The target is a DhaL domain-containing protein from bacteria: MQRDLSSIFNAVGEALRQNRDLFNQADPVNRNHGDHMVQVFELAARAADEKRDASVAEAMEYGAHLLDMQADNGSAQMYAHGLGQLARQLRRYDLTLDDLLLYVQGALSKDKDSGAGDLSVLNQPASGRPLEPGASSGDVLKALMNGLAGWGQIESGQVPTDNPLDMGALFEFGMAYIQAKQRGGSRIEILADAAASVSPLSKTPHRYLSGKLAIQALLTAMQGTSTGLLA

The starting binder is a nanobody of 121 residues: QVQLVESGGGLVQAGGSLRLSCAASGFTSNVWRMEWYRQAPGKEREGVAALSNRGHGTRYADSVKGRFTISRDNAKNTVYLQMNSLKPEDTAVYYCNVKAEDDGDDLTDYWGQGTQVTVSA

Folding the sequences together gives this model.
């Protein structure tokens, strides 16, 4: 059975369920953050399942809608914004789930040292042209980084722009990656830490903690899809 | 210090229209969603319409879809409920609700005092 977006989100939900009590305890105000994070990814998985015949951008837009309208918690609001910004970028670059899976496989392969860490492609002109023929990996990286920066804009009360990245945001991600690499761990752990560190999740310790796990689980599920059938 | 003030209610004949307004003030935290609820005599309060503060769309109760429209003035902290093709079963006290972030992971509900809508046959 081929992995799809719903199964990827379900895998994230399972990782969150296994750590539910930890995240509840990390929440100093309400002690329910673990419960809310499980709800977030259960709803996202349901949205992806209901939109299994639609584009990945459409599925994420619907997930953002369900989170925003059906879940009464702050984490659902934040992840709705994140999914919405990523969907906007995936639509802009006309990207599919397969494009994302191939990029993640390449970026996490030990045969590609400069995969996820090669940020030079982000300095290319933003004229809407592809960086090169067959440059879907460069488009994916730009979409992910723009989505992350746009998420930061919307959580700061700004109107998100089409190309929210600037040199300051690129510098912050590079520093976060270097710092995460110094702490050690797998490439997945390093990338998840860096992404969470520069995202709006980092402003709240319990959301940063759960966000690292969610991103790590997401990347792990996407890497498994890149190796073919699940065993 | 947070205040929600509804207006625009009244008596209207079936098939008529009303526009409810809710002026919001005093918020110091992030507002996530603005909603309208209603409560008919002897019934529980029910959600009518919801509007995302940051652009993730709207939601309507099945009983009002196609007849009611929630909207917001971009320049004001005011939310509206345009009610068209009103029916006697729409008779209720209508409440404005705002969901805003607390310091944790919960949303805090703020409620207005309500405005009466009565639809005569």
């Amino acid at each position: 059975m081929q992995r799809d977006l719903s199964s990827i989100f379900n895998a994230v939900g399972e990782a969150l369920r296994q750590n539910r009590d930890l995240f509840n305890q990390a929440d100093p105000v309400n002690r329910n953050h673990g419960d809310h994070m499980v709800q977030v990814f259960e709803l996202a998985a349901r949205a992806a399942d209901e939109k299994r015949d639609a584009s990945v951008a459409e599925a994420m837009e619907y997930g953002a809608h369900l989170l925003d309208m059906q879940a009464d918690n702050g984490s659902a609001q934040m992840y709705a914004h994140g999914l919405g910004q990523l969907a906007r970028q995936l639509r802009r670059y006309d990207l599919t789930l397969d494009d994302l899976l191939l990029y993640v496989q390449g970026a996490l392969s030990k045969d590609k040292d400069s995969g996820a860490g090669d940020l030079s492609v982000l300095n290319q002109p933003a004229s809407g042209r592809p960086l090169e023929p067959g440059a879907s990996s460069g488009d994916v990286l730009k979409a992910l980084m723009n989505g992350l920066a746009g998420w930061g804009q919307i959580e700061s009360g700004q109107v998100p722009t089409d190309n929210p990245l600037d040199m300051g945001a690129l510098f912050e991600f590079g520093m976060a990656y270097i710092q995460a690499k110094q702490r050690g761990g797998s490439r997945i752990e390093i990338l998840a830490d860096a992404a969470a560190s520069v995202s709006p999740l980092s402003k709240t310790p319990h959301r940063y903690l759960s966000g690292k796990l969610a991103i790590q689980a997401l990347l792990t599920a996407m890497q498994g899809t890149s190796t073919g059938l699940l065993a | 210090q947070v205040q929600l003030v509804e207006s625009g209610g009244g008596l209207v004949q079936a098939g008529g229209s009303l526009r409810l307004s809710c002026a919001a003030s005093g918020f110091t935290s992030n507002v996530w969603r603005m909603e309208w609820y209603r409560q008919a005599p002897g019934k529980e309060r029910e959600g009518v319409a919801a509007l995302s503060n940051r652009g993730h769309g709207t939601r309507y109760a099945d009983s009002v879809k196609g007849r009611f429209t929630i909207s917001r003035d971009n320049a004001k902290n005011t939310v509206y409920l345009q009610m068209n093709s009103l029916k006697p079963e729409d008779t209720a006290v209508y409440y404005c609700n705002v969901k805003a972030e607390d310091d944790g992971d919960d949303l805090t509900d703020y409620w207005g005092q309500g405005t009466q809508v009565t639809v005569s046959a």

The site is mostly helical. Binder loops CDR1 and CDR2 meet a target surface that includes D68, M69, D72 and H81, while CDR3 reaches a polar cluster around target N30, H33, H36, S75 and R207. Numbering is sequential along each chain and follows no antibody scheme. All structures and outcomes here are computed, not measured.

## Trial 1: D102R

Is D102R a gain or a loss for predicted binding? Seemingly a gain over the start.

This CDR3 residue only grazes target N30, as aspartate or arginine. Nearby, binder D105 gains packing against target S75, while binder D105 and D106 lose backbone hydrogen bonds to N30. These contacts do not readily explain the gain. The variant becomes the current lead.

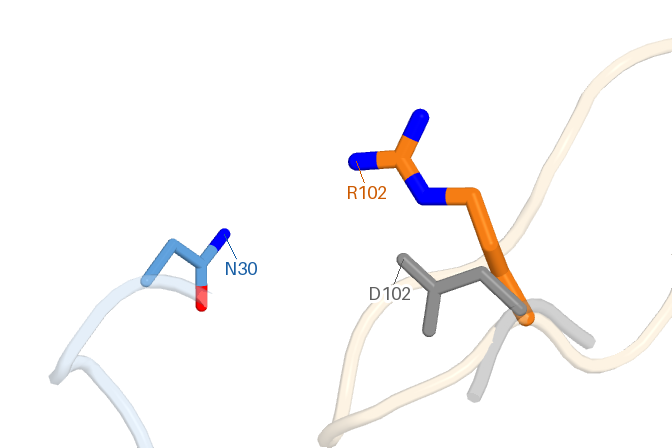
D102R beside target N30, with the old side chain gray, the new one orange and target residues blue. Throughout, dashed lines are the polar contacts of just the one model drawn; a bond that most other predictions lack is treated as absent in the text.

## Trial 2: R54S and E101N

Are R54S and E101N together a gain, a loss or neutral? A large predicted loss.

In CDR2, serine keeps the arginine's packing against target H81 but trades contact with target I154 for a hydrogen bond to D68. In CDR3, asparagine reduces a salt bridge with target R207 to a hydrogen bond. This trial cannot apportion the blame, and neither substitution is kept.

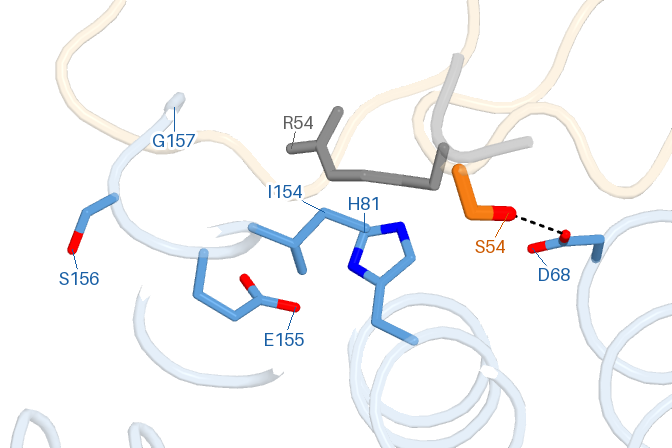
R54S with target D68, H81 and I154.

## Trial 3: L107K

Does L107K leave binding unchanged? No, predicted binding goes up.

The CDR3 leucine rests against target D72 and N73. Lysine gives up N73 but still lies against D72 and adds a salt bridge to it, although binder R33 loses one to target D68. A positive charge plausibly suits this acidic spot. L107K joins D102R in the current lead.

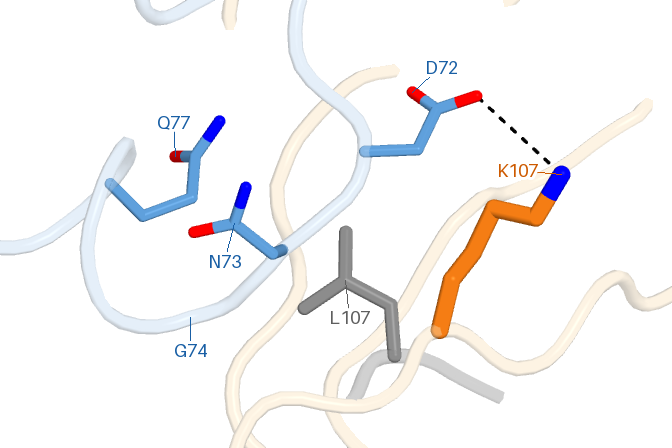
L107K with target D72, N73, G74 and Q77.

## Trial 4: K99F

Would you call K99F a gain or a loss? Seemingly a large loss in modelled binding.

The CDR3 lysine makes only glancing contact with target D72, yet with phenylalanine the binder cannot be placed reliably. Lysine may support the loop's shape or complement the nearby negative charge, but there are no dependable new contacts to check. The current lead stands.

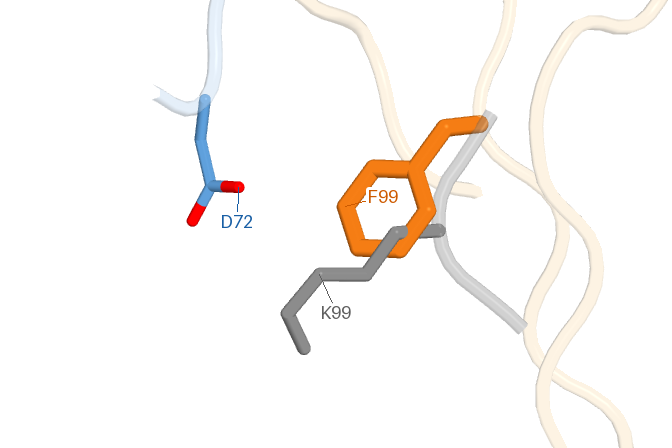
K99F beside target D72.

## Trial 5: S52N and K99N

How would you class S52N with K99N: gain, loss or neutral? A large computed loss.

In the current lead, binder S52 in CDR2 hydrogen-bonds to target D68, and binder K99 brushes target D72. With both replaced, the prediction finds no trustworthy arrangement of the complex. Either substitution could be responsible, and both are dropped.

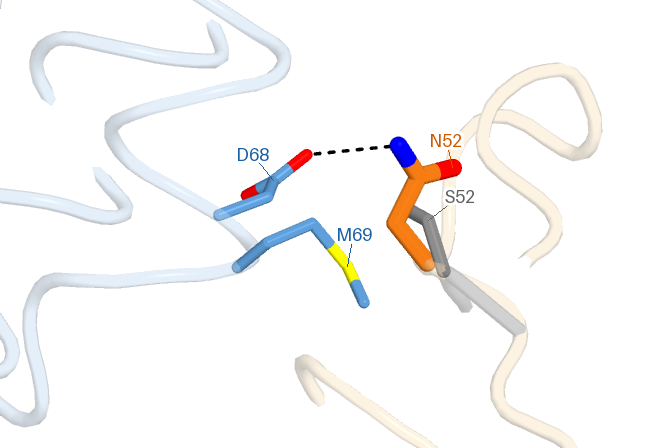
S52N with target D68 and M69.

## Trial 6: L51V

Does L51V leave predicted binding unchanged? Yes, essentially unchanged.

Leucine and the smaller valine both scarcely reach target M69, so this CDR2 side chain probably contributes little to the interface. The current lead keeps L51.

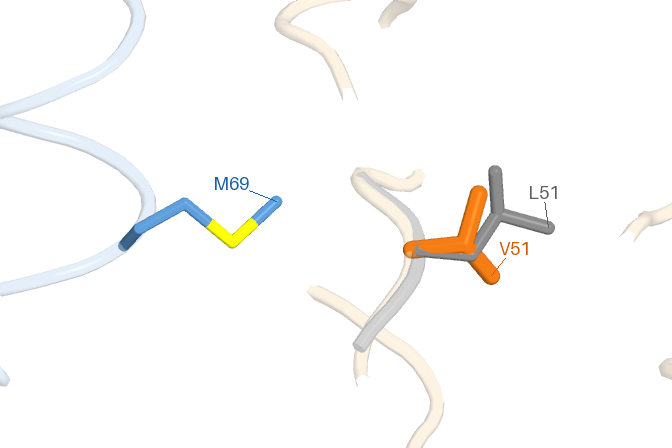
L51V beside target M69.

## Trial 7: D105E and D106E

In your view, are D105E and D106E a gain or a loss? Seemingly a gain in predicted binding.

Both CDR3 side chains grow by one carbon and keep their charge. Binder E105 retains the hydrogen bonds to target H33, H36, G74 and S75 and the salt bridge to R207. It trades packing against H36 for packing against R207 and adds a hydrogen bond to the S75 backbone. Binder E106 bonds to target N30 and N32, as the aspartate does. Extra reach may improve the fit, though neither substitution is tested alone. Both enter the current lead.

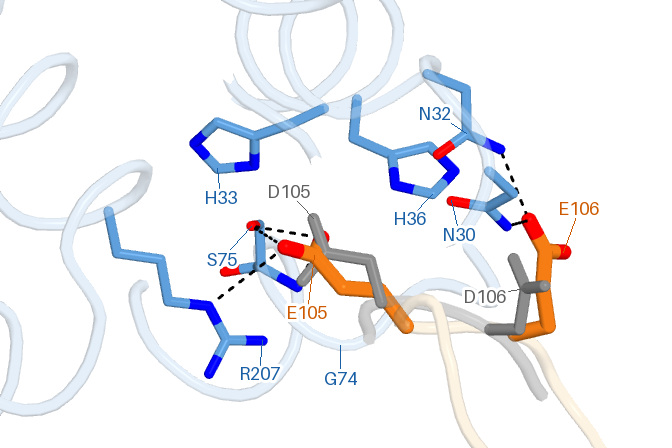
D105E and D106E with target N30, N32, H33, H36, G74, S75 and R207.

## Trial 8: S52H

Is S52H a gain, a loss or neutral for binding? A large predicted loss.

Histidine preserves serine's hydrogen bond to target D68 and also presses against that residue. Despite some new contacts elsewhere, binder R33, R54 and H56 lose contacts with target M69, H81 and H65, respectively. The ring may be too bulky to let its neighbors settle, and S52 stays.

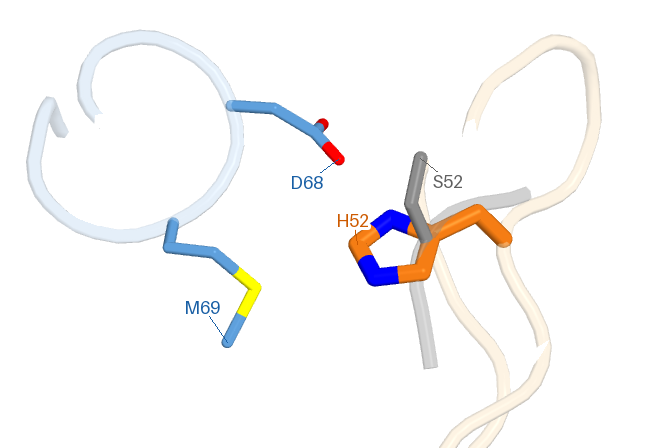
S52H with target D68 and M69.

## Trial 9: E101P

Is binding the same after E101P? No, it is predicted to fall sharply.

Glutamate's salt bridge to target R207 disappears, and proline makes no lasting contact in its place. Binder G104 also swaps its backbone hydrogen bond from target N30 to R207, and binder E105 stops packing against target G74. Both the lost charge and proline's constrained backbone may matter. The current lead keeps E101.

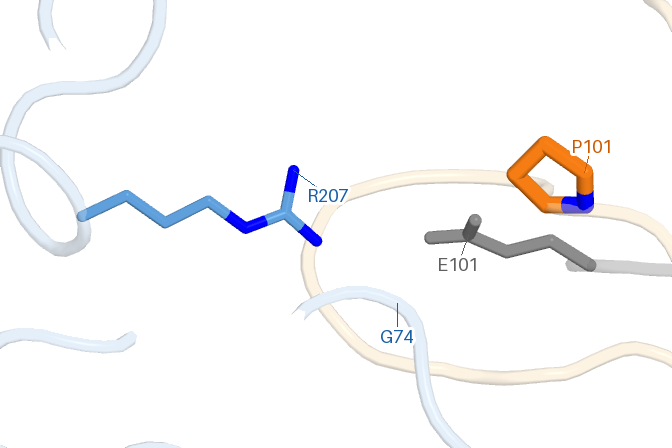
E101P with target G74 and R207.

## Trial 10: L51I and S52I

Do L51I and S52I amount to a gain or a loss? Seemingly a large loss in computed binding.

Binder position 51 loses its faint contact with target M69. At position 52, packing against target D68 and M69 replaces the hydrogen bond to D68, while binder H56 loses contacts with target A64, H65 and D68. A branched, nonpolar group probably sits poorly against the aspartate, though its effect is not isolated. Neither substitution is kept.

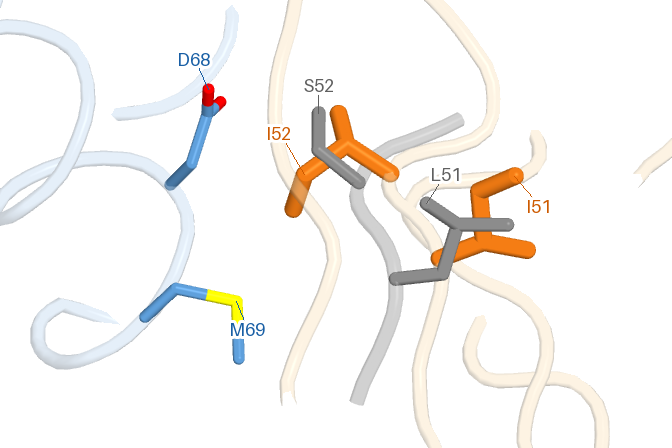
L51I and S52I with target D68 and M69.

## Trial 11: G104L

Which describes G104L: gain, loss or neutral? A loss in predicted binding.

Leucine gives CDR3 a contact with target H206, but glycine's backbone hydrogen bond to target N30 goes, as does the packing of binder E105 against target G74. Glycine may allow a turn that leucine makes less easily. The current lead stands.

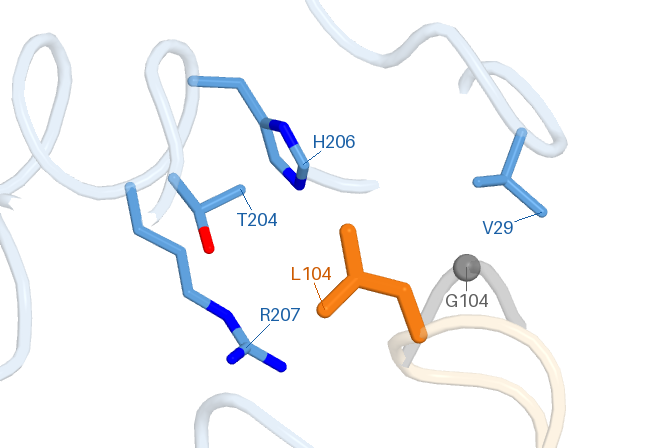
G104L, with the old binder overlaid on the new pose, near target V29, T204, H206 and R207.

## Trial 12: E105N

Does E105N leave binding where it is? No, modelled binding drops steeply.

Glutamate engages target H33, H36, G74, S75 and R207, whereas asparagine manages only a hydrogen bond to R207. Aspartate, of similar length, holds this network in earlier designs, so the missing negative charge is the likelier cause. E105 stays.

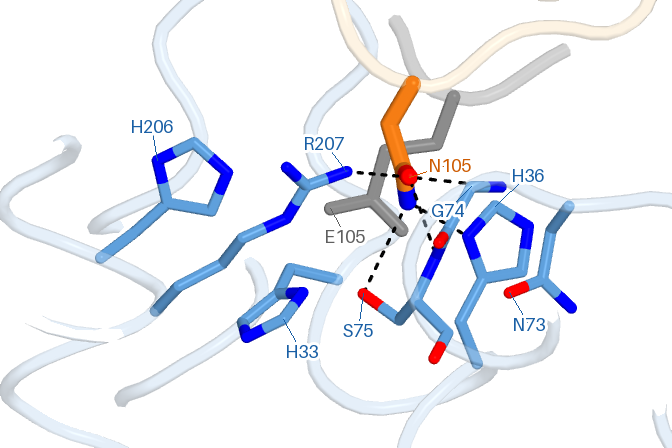
E105N with target H33, H36, G74, S75 and R207.

## Trial 13: R54S

Is R54S on its own a gain or a loss? Seemingly a large loss for predicted binding.

Serine again keeps contact with target H81, loses I154 and hydrogen-bonds to D68. These changes do not settle why the cost is so high. R54S could account for trial 2 by itself, leaving the effect of E101N unknown. The current lead keeps R54.

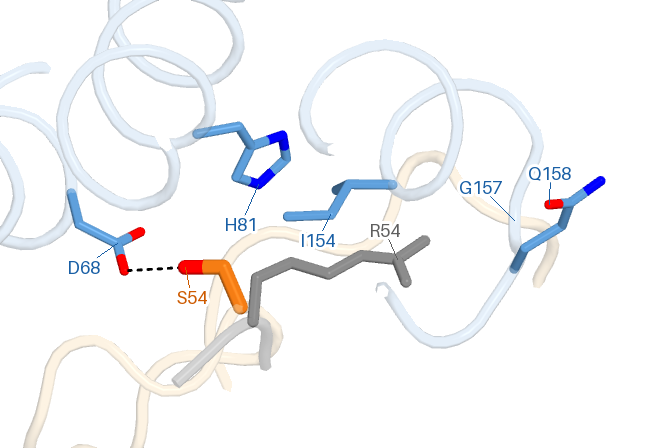
R54S with target D68, H81, I154, G157 and Q158.

## Trial 14: E105R

Does E105R count as a gain, a loss or neutral? A large predicted loss.

Glutamate's whole network vanishes, and arginine merely skims target V29. The binder shifts, and its G104 and E106 lose hydrogen bonds to target N30. A long, positive side chain is probably unwelcome beside target R207. The substitution is dropped.

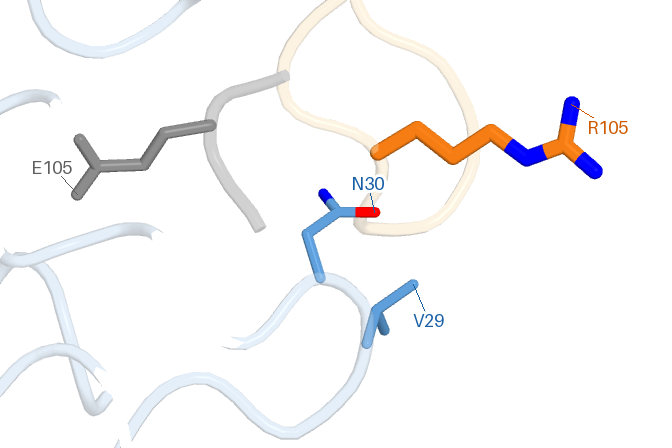
E105R, with the old binder overlaid on the new pose, near target V29 and N30.

## Trial 15: D103G

Does D103G leave computed binding unchanged? Yes, about the same.

Aspartate and glycine alike hardly touch target V29, suggesting that this CDR3 side chain does little at the interface. The current lead keeps D103.

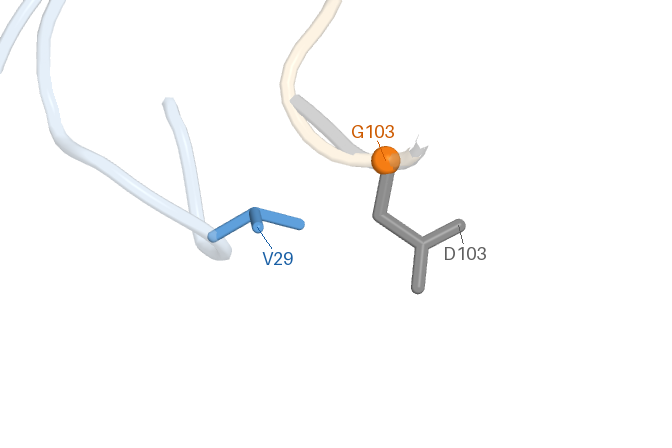
D103G beside target V29.

## Trial 16: R54N

Would you expect a gain or a loss from R54N? Seemingly neither; for predicted binding it is a wash.

Asparagine loses arginine's contact with target I154 but still rests against target H81 and adds a hydrogen bond to it. That bond, which serine lacks, may compensate. Neither the positive charge nor the I154 contact appears essential. The current lead stands.

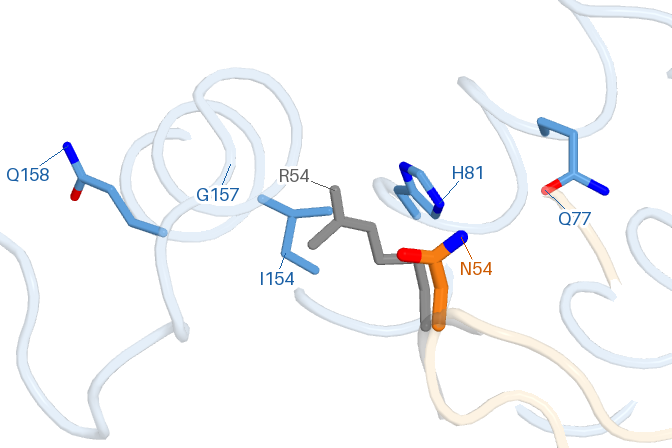
R54N with target Q77, H81 and I154.

## The final design

The best design comes from trial 7 and carries D102R, D105E, D106E and L107K. It is predicted to bind far better than the start, with a confidently modelled interface.

Its sequence is: QVQLVESGGGLVQAGGSLRLSCAASGFTSNVWRMEWYRQAPGKEREGVAALSNRGHGTRYADSVKGRFTISRDNAKNTVYLQMNSLKPEDTAVYYCNVKAERDGEEKTDYWGQGTQVTVSA

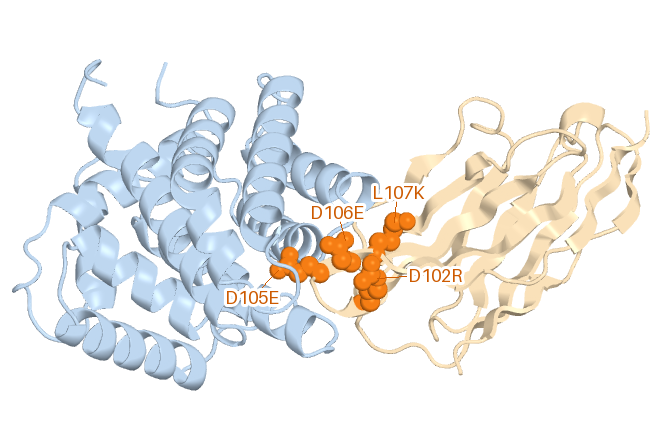
The final complex, with the target pale blue, the binder pale orange and side chains that differ from the start as orange spheres.

## What this target wants

The predictions favor an acidic residue at binder position 105, bonded into target H33, H36, G74, S75 and R207. Glutamates at 105 and 106 together do better than aspartates, with 106 holding target N30 and N32. Around them, the favored binder has E101 paired with target R207, a flexible glycine at 104 and lysine at 107 beside target D72, although that lysine's salt bridge does not persist in the final model. Binder K99 and R102 are also favored, for reasons their contacts leave unclear.

In CDR2, the predictions favor a small hydrogen-bonding serine at 52 facing target D68, and arginine or asparagine at 54 against target H81. Binder W32, R33, H56 and R59 also carry the interface, but no trial varies them. L51V and D103G make little difference.

The binder changes to avoid, by these predictions, are asparagine or arginine at 105, bulkier residues at 52, serine at 54, phenylalanine at 99, proline at 101 and, less severely, leucine at 104.